# Designing a minibinder against a SPOR domain

This site on a SPOR domain-containing protein from Bacteroidota poses a mixed chemical problem. Aromatic and aliphatic side chains lie among charged groups and exposed backbone, so a binder must cover greasy patches while replacing the hydrogen bonds that polar atoms make with water.

Target sequence: MRILFLLLVFATSLMACRSGRDMAAVDPPPPPPVREPVVVDPEPEPEPEPEIPVVEEKFDFEREEDRVTQEVNRYFVILGSFRVHDNANRFKSALEQEGFTPVILLSETGFNRVSVDSYTSETDARQRVMQIRRSFPQYHDSWLLIRR

Starting 93-residue minibinder: DKKKKLKKIKKKVEKILDEFEKEVPEIKKEILEIFDGELDEEEIIKLRKLLNKLAKTKKIKKYKDKVKKLFDIINEKLFIRYLGEMILFLENQ

Predicted complex (target, then binder):
């Protein structure tokens, strides 16, 4: 009897609350300030296209296999550059684990460039750089090598 | 052993940074503070950002050979790949 009576009183209170205005009047939940855009005053959307570093140089292929398959290509997408060849090999191995098929280019300036893709078209190479930067934030500074 | 190695590298880096300290005193300070830590993953990310910021600094362009030595030490000894702005700085004649 007492438990049933308490349930009836509680149910009646719910019926009163269904008008909703009294509940809303207590404290309308303002959208968190975060939902309203925090206008960084007066920062327009000044998004110039990200610059892609471009270098033009002579280089050799570390491996003859890579030369045979890629020497027709002029534009190379570079993810890392190293003075020490063993460090380039370590990076190449890491990229292979991530699903890339990298090659090492022996720059005339003494760098070991690690390239993951190459193209005959500059447009295609630039699109690939942007794709890599989006898909792999850790390679946000991938860049373009042009074979001279 | 790691701490001793980092201390040696820090001395080389500091000597180079001293040669153009007047141009970038805050960047020098921030780089050297990283070497006082453990050079964990977070500190390596910070170091990369500082080296990119240094490469973008127009005032140090006349110190190109010294900045190249700094980058080569970091690249060779700390396995820190050359990054976009560092590449542009090194390759621009």
């Amino acid at each position: 009897m007492r438990i049933l009576f308490l349930l009836l009183v509680f149910a009646t209170s719910l019926m009163a609350c269904r008008s909703g205005r009294d509940m809303a009047a207590v404290d309308p939940p303002p959208p968190p300030p975060v939902r309203e855009p925090v206008v960084v005053d007066p920062e327009p959307e000044p998004e110039p296209e990200p610059e892609i570093p471009v270098v033009e140089e002579k280089f050799d292929f570390e491996r003859e296999e890579d030369r045979v398959t890629q020497e027709v290509n002029r534009y190379f997408v570079i993810l890392g550059s190293f003075r020490v060849h063993d460090n380039a090999n370590r990076f190449k191995s890491a990229l292979e684990q991530e699903g890339f098929t990298p090659v090492i280019l022996l720059s005339e300036t003494g760098f070991n460039r690690v390239s993951v893709d190459s193209y005959t078209s500059e447009t295609d190479a630039r699109q690939r750089v942007m794709q890599i930067r989006r898909s792999f934030p850790q390679y946000h500074d991938s860049w373009l090598l042009i074979r001279r | 052993d790691k701490k001793k190695k980092l201390k040696k590298i820090k001395k080389k880096v500091e000597k180079i940074l001293d040669e153009f300290e007047k141009e970038v005193p805050e960047i020098k300070k921030e780089i050297l503070e990283i070497f006082d830590g453990e050079l964990d993953e977070e500190e390596i990310i910070k170091l990369r950002k500082l080296l990119n910021k240094l490469a973008k600094t127009k005032k140090i362009k006349k110190y190109k050979d010294k900045v190249k030595k700094l980058f080569d030490i970091i690249n060779e000894k700390l396995f820190i790949r050359y990054l976009g702005e560092m590449i542009l700085f090194l390759e621009n004649q």

All structures and effects of sequence changes here are computed, not measured. Each variant is compared with the parent sequence, the best design up to that point.

## The central loop and its flanking helices

The first variant is Phe79Gly + Arg81Pro + Glu91Leu. In the binder's loop, Phe79 and Arg81 both lie against target Phe82 and Phe91, and Arg81 forms a salt bridge with target Asp141. Binder Glu91, in helix 5, pairs with target Arg113 but sits near target Glu57. Predicted binding is better than that of the start, and this becomes the parent sequence. The glycine makes little contact, the proline rests on target Gly80 and Phe82, and the leucine on target Val55. Binder Asn75 and Glu76 gain backbone hydrogen bonds to target Asn87, so a trimmer loop may let helix 4 settle closer.

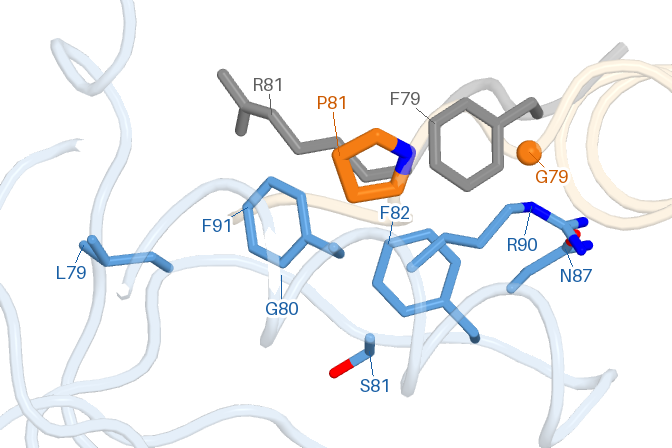
Arg81Pro and Phe79Gly, with old side chains gray and new ones orange, beside target Gly80, Phe82 and Phe91 in blue. Each close-up shows one of several predicted models, with close polar atoms joined by dashes; the text goes by what most predictions agree on, which may be fewer bonds.

Asn75Ala + Glu76Asp alters helix 4, where the asparagine hydrogen-bonds to the backbone of target Ser81 and Arg83, and the glutamate leans on target Arg83 and Val84. This binder is expected to bind far worse. No reliable pose emerges, but alanine cannot make side-chain hydrogen bonds, which may be part of the cost.

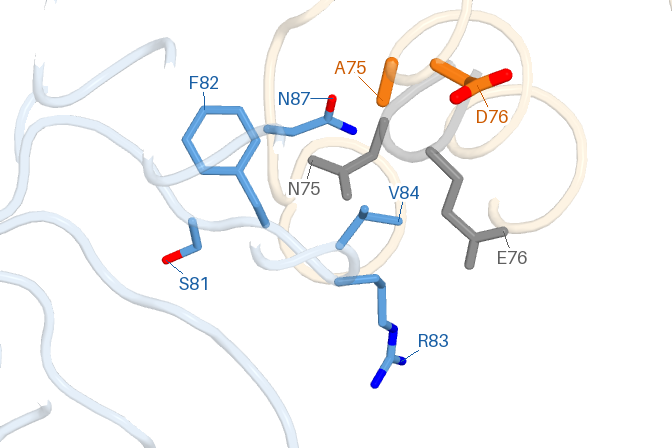
Asn75Ala and Glu76Asp, overlaid on the parent's pose near target Ser81, Arg83 and Val84.

Ile45Ala + Arg48Leu changes helix 3. Both original residues contact target Gln138, and the arginine also pairs with target Asp141. Owing to these swaps, the modelled complex weakens greatly. The binder's placement is uncertain, though losing both a salt bridge and some packing is a plausible cause.

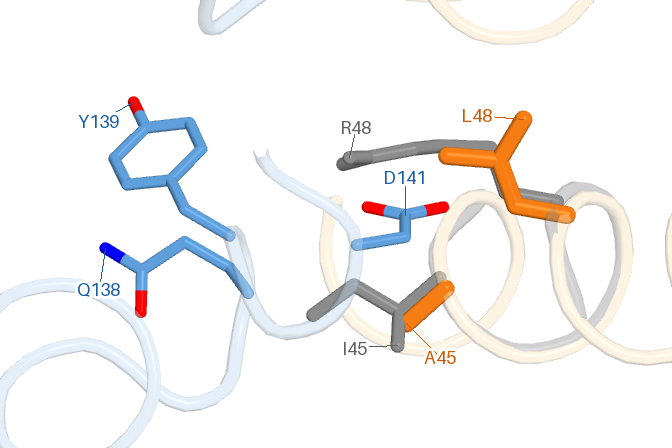
Arg48Leu and Ile45Ala, overlaid on the parent's pose near target Gln138 and Asp141.

Asn75Ala + Ile87Lys replaces the backbone-binding asparagine and a helix 5 isoleucine that touches target Trp143. The pair severely compromises predicted affinity and leaves no trustworthy pose. A charge beside the tryptophan may compound the loss of the amide.

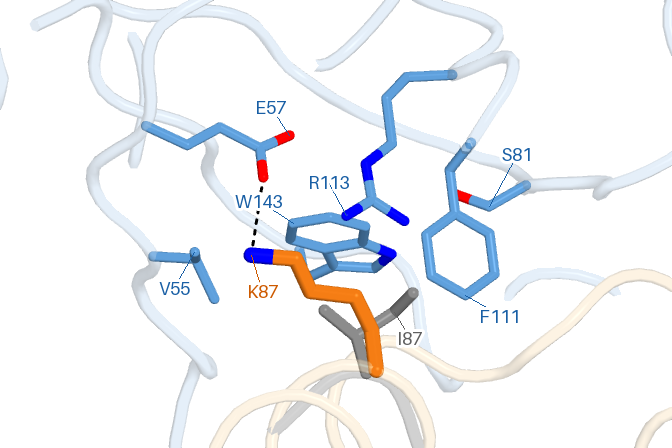
Ile87Lys among target Phe111, Arg113 and Trp143.

Glu76His + Leu83Phe involves the glutamate beside target Arg83 and Val84 and a loop leucine lying on target Asp141. This variant is predicted to bind less avidly than the parent sequence. Both new side chains keep those neighbors, but the backbone bond from binder position 76 to target Asn87 disappears. A large nonpolar ring may also suit the aspartate poorly.

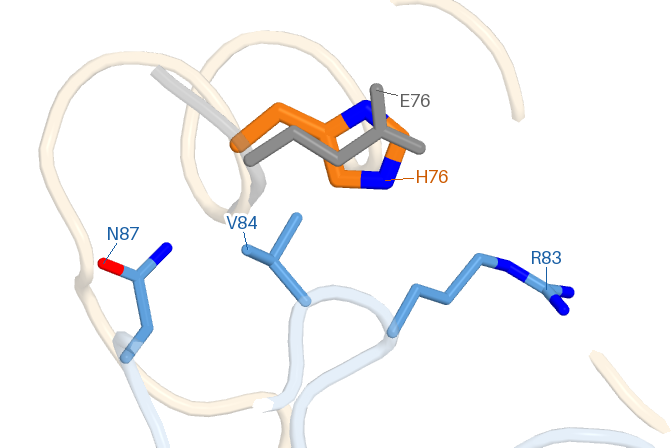
Glu76His beside target Arg83, Val84 and Asn87.

Asn75Gln + Glu76Gln + Tyr82Leu changes the helix 4 pair along with a loop tyrosine, which bonds backbone to backbone with target Ser81 and contacts target Phe111. With these swaps in place, computed binding is much weaker. There is no dependable structure to inspect, but glutamine may be too long to reproduce the asparagine's bonds.

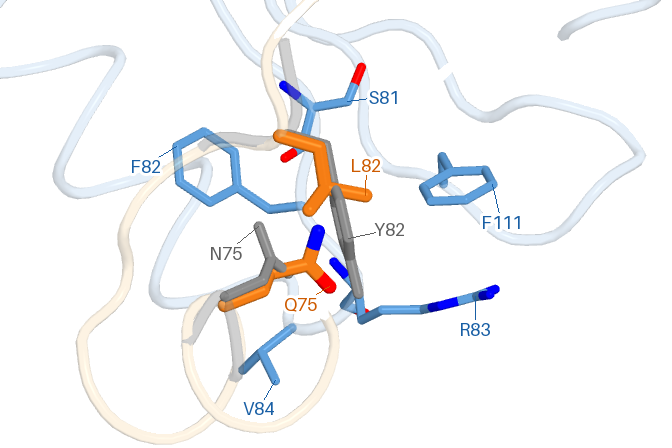
Asn75Gln and Tyr82Leu, overlaid on the parent's pose near target Ser81, Arg83 and Phe111.

## Around target Asp141 and Arg83

Ile60Leu + Leu83His combines a loop position lacking steady target contact with the leucine on target Asp141. Predicted binding is better than that of the parent sequence, and both swaps carry forward. The histidine adds a hydrogen bond to the aspartate, while binder Leu60 still has no steady partner. The polar contact is the likelier explanation, although it is not tested alone.

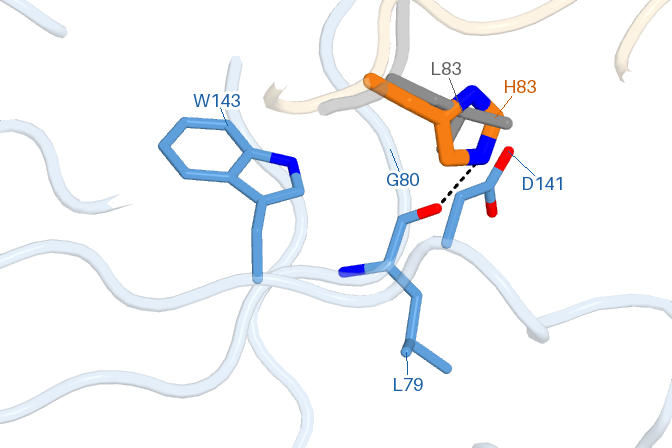
Leu83His near target Leu79, Asp141 and Trp143.

Asp72Glu + His83Tyr + Ile87Leu alters a helix 4 salt bridge to target Arg83, the histidine on target Asp141, and the isoleucine now touching target Phe111 and Trp143. The binder is expected to bind much worse. The salt bridge, the histidine's hydrogen bond and the contact with target Phe111 all vanish, suggesting that similar chemistry cannot make up for altered length or branching.

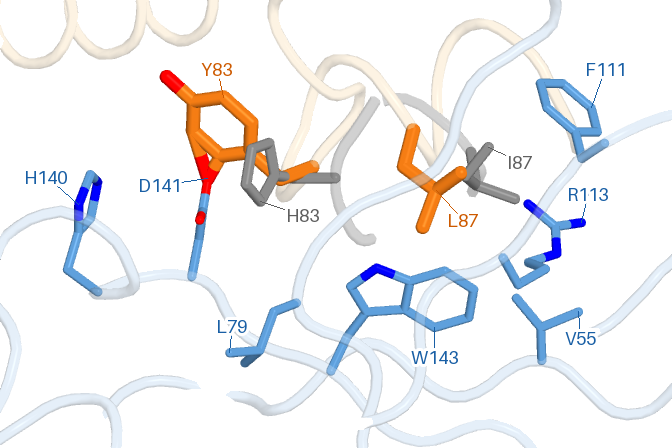
Ile87Leu and His83Tyr with target Phe111, Asp141 and Trp143.

Lys49Glu + Glu76Asp reverses a helix 3 charge next to target His140 and shortens the glutamate on target Arg83 and Val84. As a result, the modelled complex weakens. Binder Glu49 loses steady contact and Asp76 only grazes the target, so reduced packing at either site may be responsible.

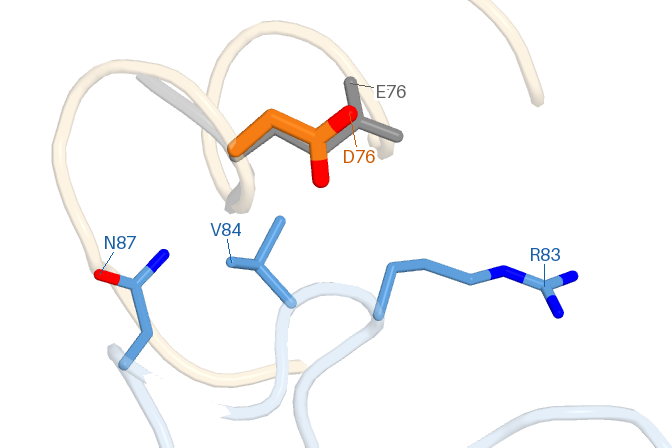
Glu76Asp facing target Arg83, Val84 and Asn87.

Asn75Asp + His83Tyr + Ile87Met changes the partners of the target's Ser81 backbone, Asp141 and Trp143, respectively. The combination sharply lowers predicted affinity. Methionine preserves the aromatic contacts, but tyrosine makes no hydrogen bond to target Asp141. Binder Asp75 finds other bonds yet loses the one to target Ser81, perhaps because a carboxylate cannot donate as an amide does.

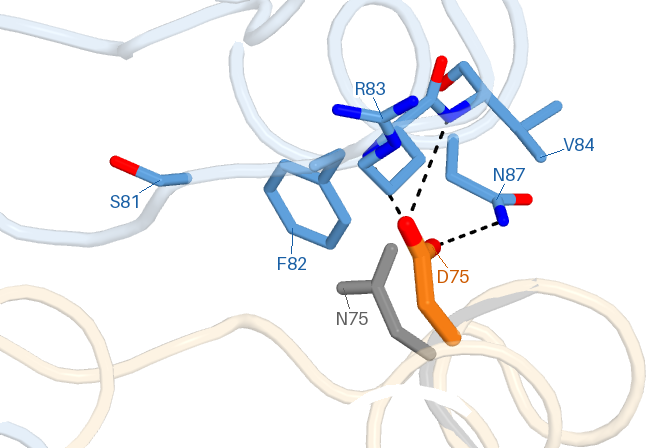
Asn75Asp beside target Ser81, Arg83, Val84 and Asn87.

## The nonpolar patches and exposed backbone

Glu41Asp + Tyr82Trp joins a helix 3 position without steady contact to the tyrosine on target Ser81 and Phe111. This variant is predicted to bind less avidly than the parent sequence. Tryptophan keeps the tyrosine's contacts, but binder His83 loses its hydrogen bond to target Asp141. The larger ring may nudge the loop.

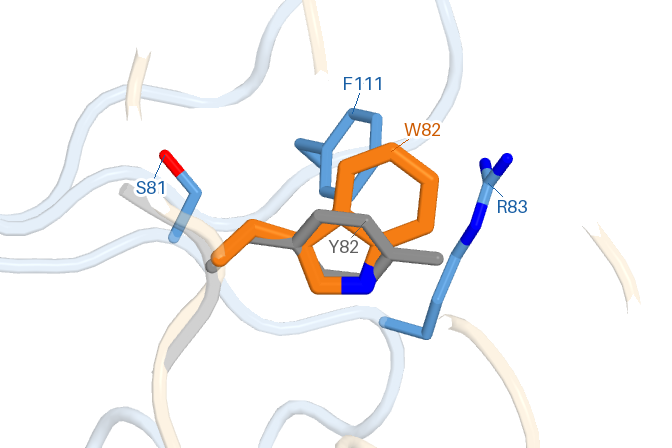
Tyr82Trp with target Ser81, Arg83 and Phe111.

In Lys56Leu + Gly84Leu + Leu88Ile, the original helix 3 lysine has no steady partner. In helix 5, the glycine skims target Pro53, Asp141 and Trp143, and binder Leu88 rests on that proline. With the swaps in place, computed binding is weaker. Binder Leu84 now presses on target Pro53 and Trp143, while Ile88 hardly reaches the proline and binder Glu85 loses it. The added bulk may displace existing packing.

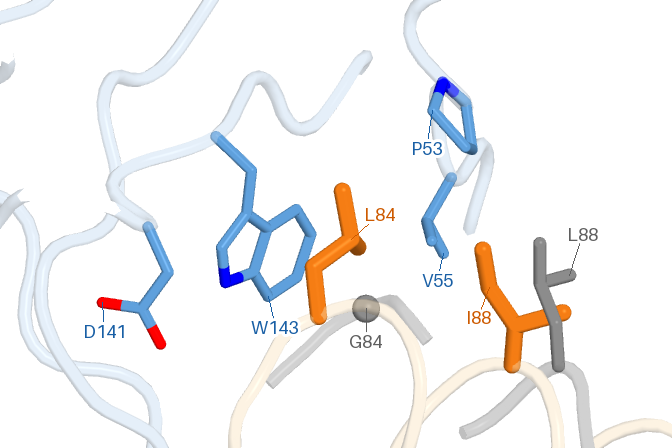
Gly84Leu and Leu88Ile near target Pro53 and Trp143, with the parent overlaid on the new pose.

Ile45Lys + Asn75His replaces the isoleucine on target Gln138 and the asparagine bonded to the target backbone. Predicted binding is far worse than that of the parent sequence, with no well-defined pose. A ring may be unable to match the amide's geometry, though the lysine could also contribute.

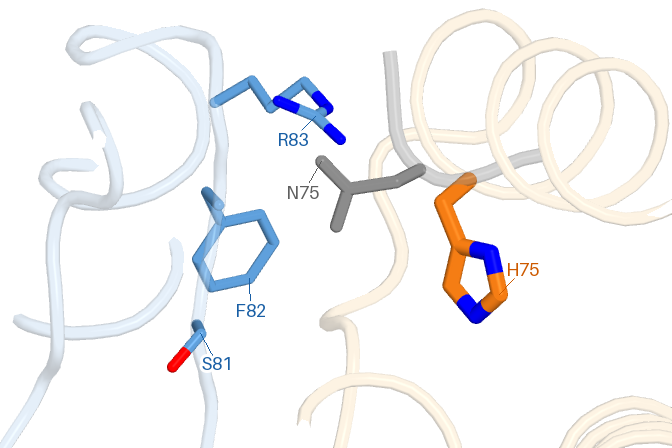
Asn75His beside target Ser81, Phe82 and Arg83.

Lys56Glu + Pro81Leu + Leu91Arg changes the unpartnered lysine, the proline on target Gly80 and Phe82, and the leucine on target Val55. The binder is expected to bind far worse, and its position is unresolved. Losing proline's restraint on the loop is one possible reason.

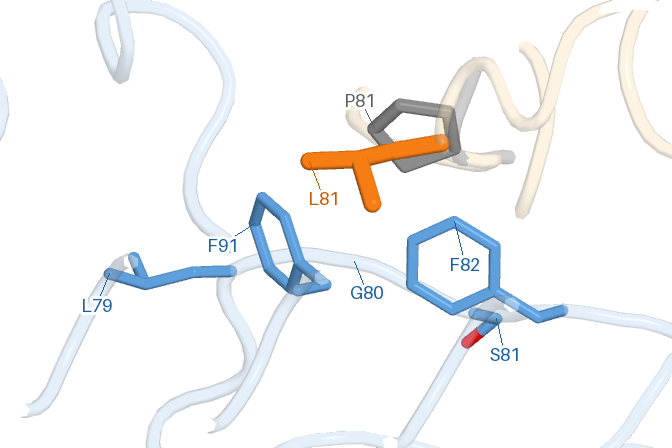
Pro81Leu, overlaid on the parent's pose near target Gly80, Phe82 and Phe91.

## The target loop from Gln138 to Asp141

His83Ser + Leu91Lys replaces the histidine bonded to target Asp141 and the leucine on target Val55. Owing to these swaps, the modelled complex strengthens greatly, and this becomes the parent sequence. Serine sits against the aspartate without that hydrogen bond, and lysine only brushes target Val55 and Glu56. These contacts do not explain the gain. Less crowding, or a positive charge near an acidic stretch of the target, might contribute.

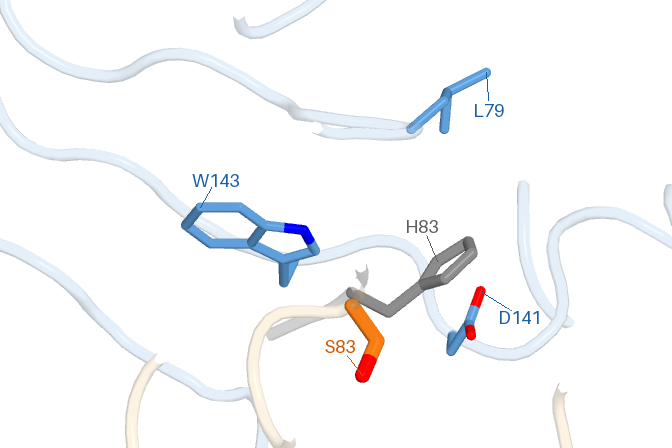
His83Ser near target Leu79, Asp141 and Trp143.

Glu41Asp + Arg48His alters a glutamate that now grazes target Gln138 and the arginine linking that residue's backbone with target Asp141. The pair reduces predicted affinity. Histidine keeps neither the hydrogen bond nor the salt bridge, probably because it is shorter and mostly uncharged, and binder Asp41 has no steady contact.

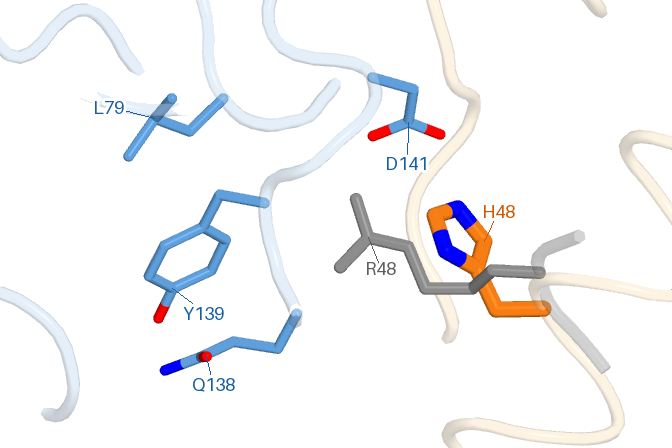
Arg48His with target Gln138, Tyr139 and Asp141.

Lys49Tyr + Ser83Arg changes the residues resting on target His140 and Asp141. This variant is predicted to bind far less avidly than the parent sequence. The pose shifts, and the tyrosine finds no steady partner. The new arginine bonds to target Gln138 and Asp141, while binder Arg48 loses those same bonds and binder Ile45 loses its packing. The two arginines appear to compete for one site.

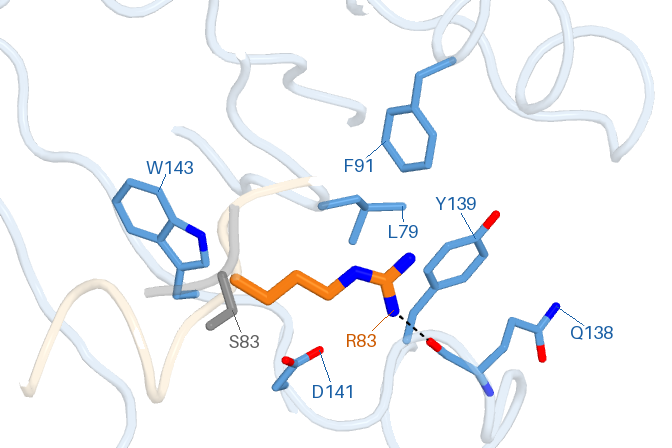
Ser83Arg among target Gln138, Tyr139 and Asp141.

## What this target wants

The best design overall is the His83Ser + Leu91Lys variant. It differs from the start by Ile60Leu + Phe79Gly + Arg81Pro + Leu83Ser + Glu91Lys and is predicted to bind far better.

Final sequence: DKKKKLKKIKKKVEKILDEFEKEVPEIKKEILEIFDGELDEEEIIKLRKLLNKLAKTKKLKKYKDKVKKLFDIINEKLGIPYSGEMILFLKNQ

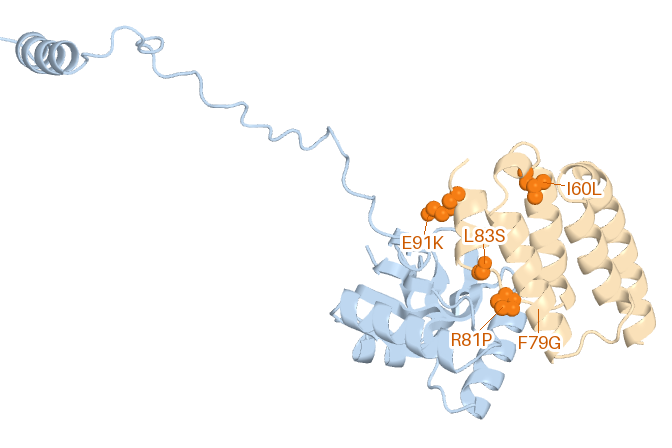
The final complex, with the target pale blue, the binder pale orange, and side chains that differ from the start as orange spheres.

Because the swaps come in groups, preferences at single positions remain inferences. The predictions favor two polar anchors on the binder: Asn75, whose amide meets the backbone of target Ser81 and Arg83, and Arg48, which reaches target Gln138 and Asp141. Binder Asp72 and Glu76 support the first through target Arg83, while binder Ile45, Lys49 and Asn52 support the second through target Gln138, His140 and Asp141.

In the binder's loop, the predictions favor compact Gly79 and Pro81, Tyr82 against target Ser81 and Phe111, and a small polar residue at position 83. In helix 5, they favor leaving Gly84 small, keeping nonpolar Ile87 on target Trp143 and Leu88 on target Pro53 and Val55, and allowing lysine at binder position 91. They argue against replacing either anchor, putting phenylalanine, tyrosine or arginine at binder position 83, or assuming that a conservative change in side-chain length or branching is harmless.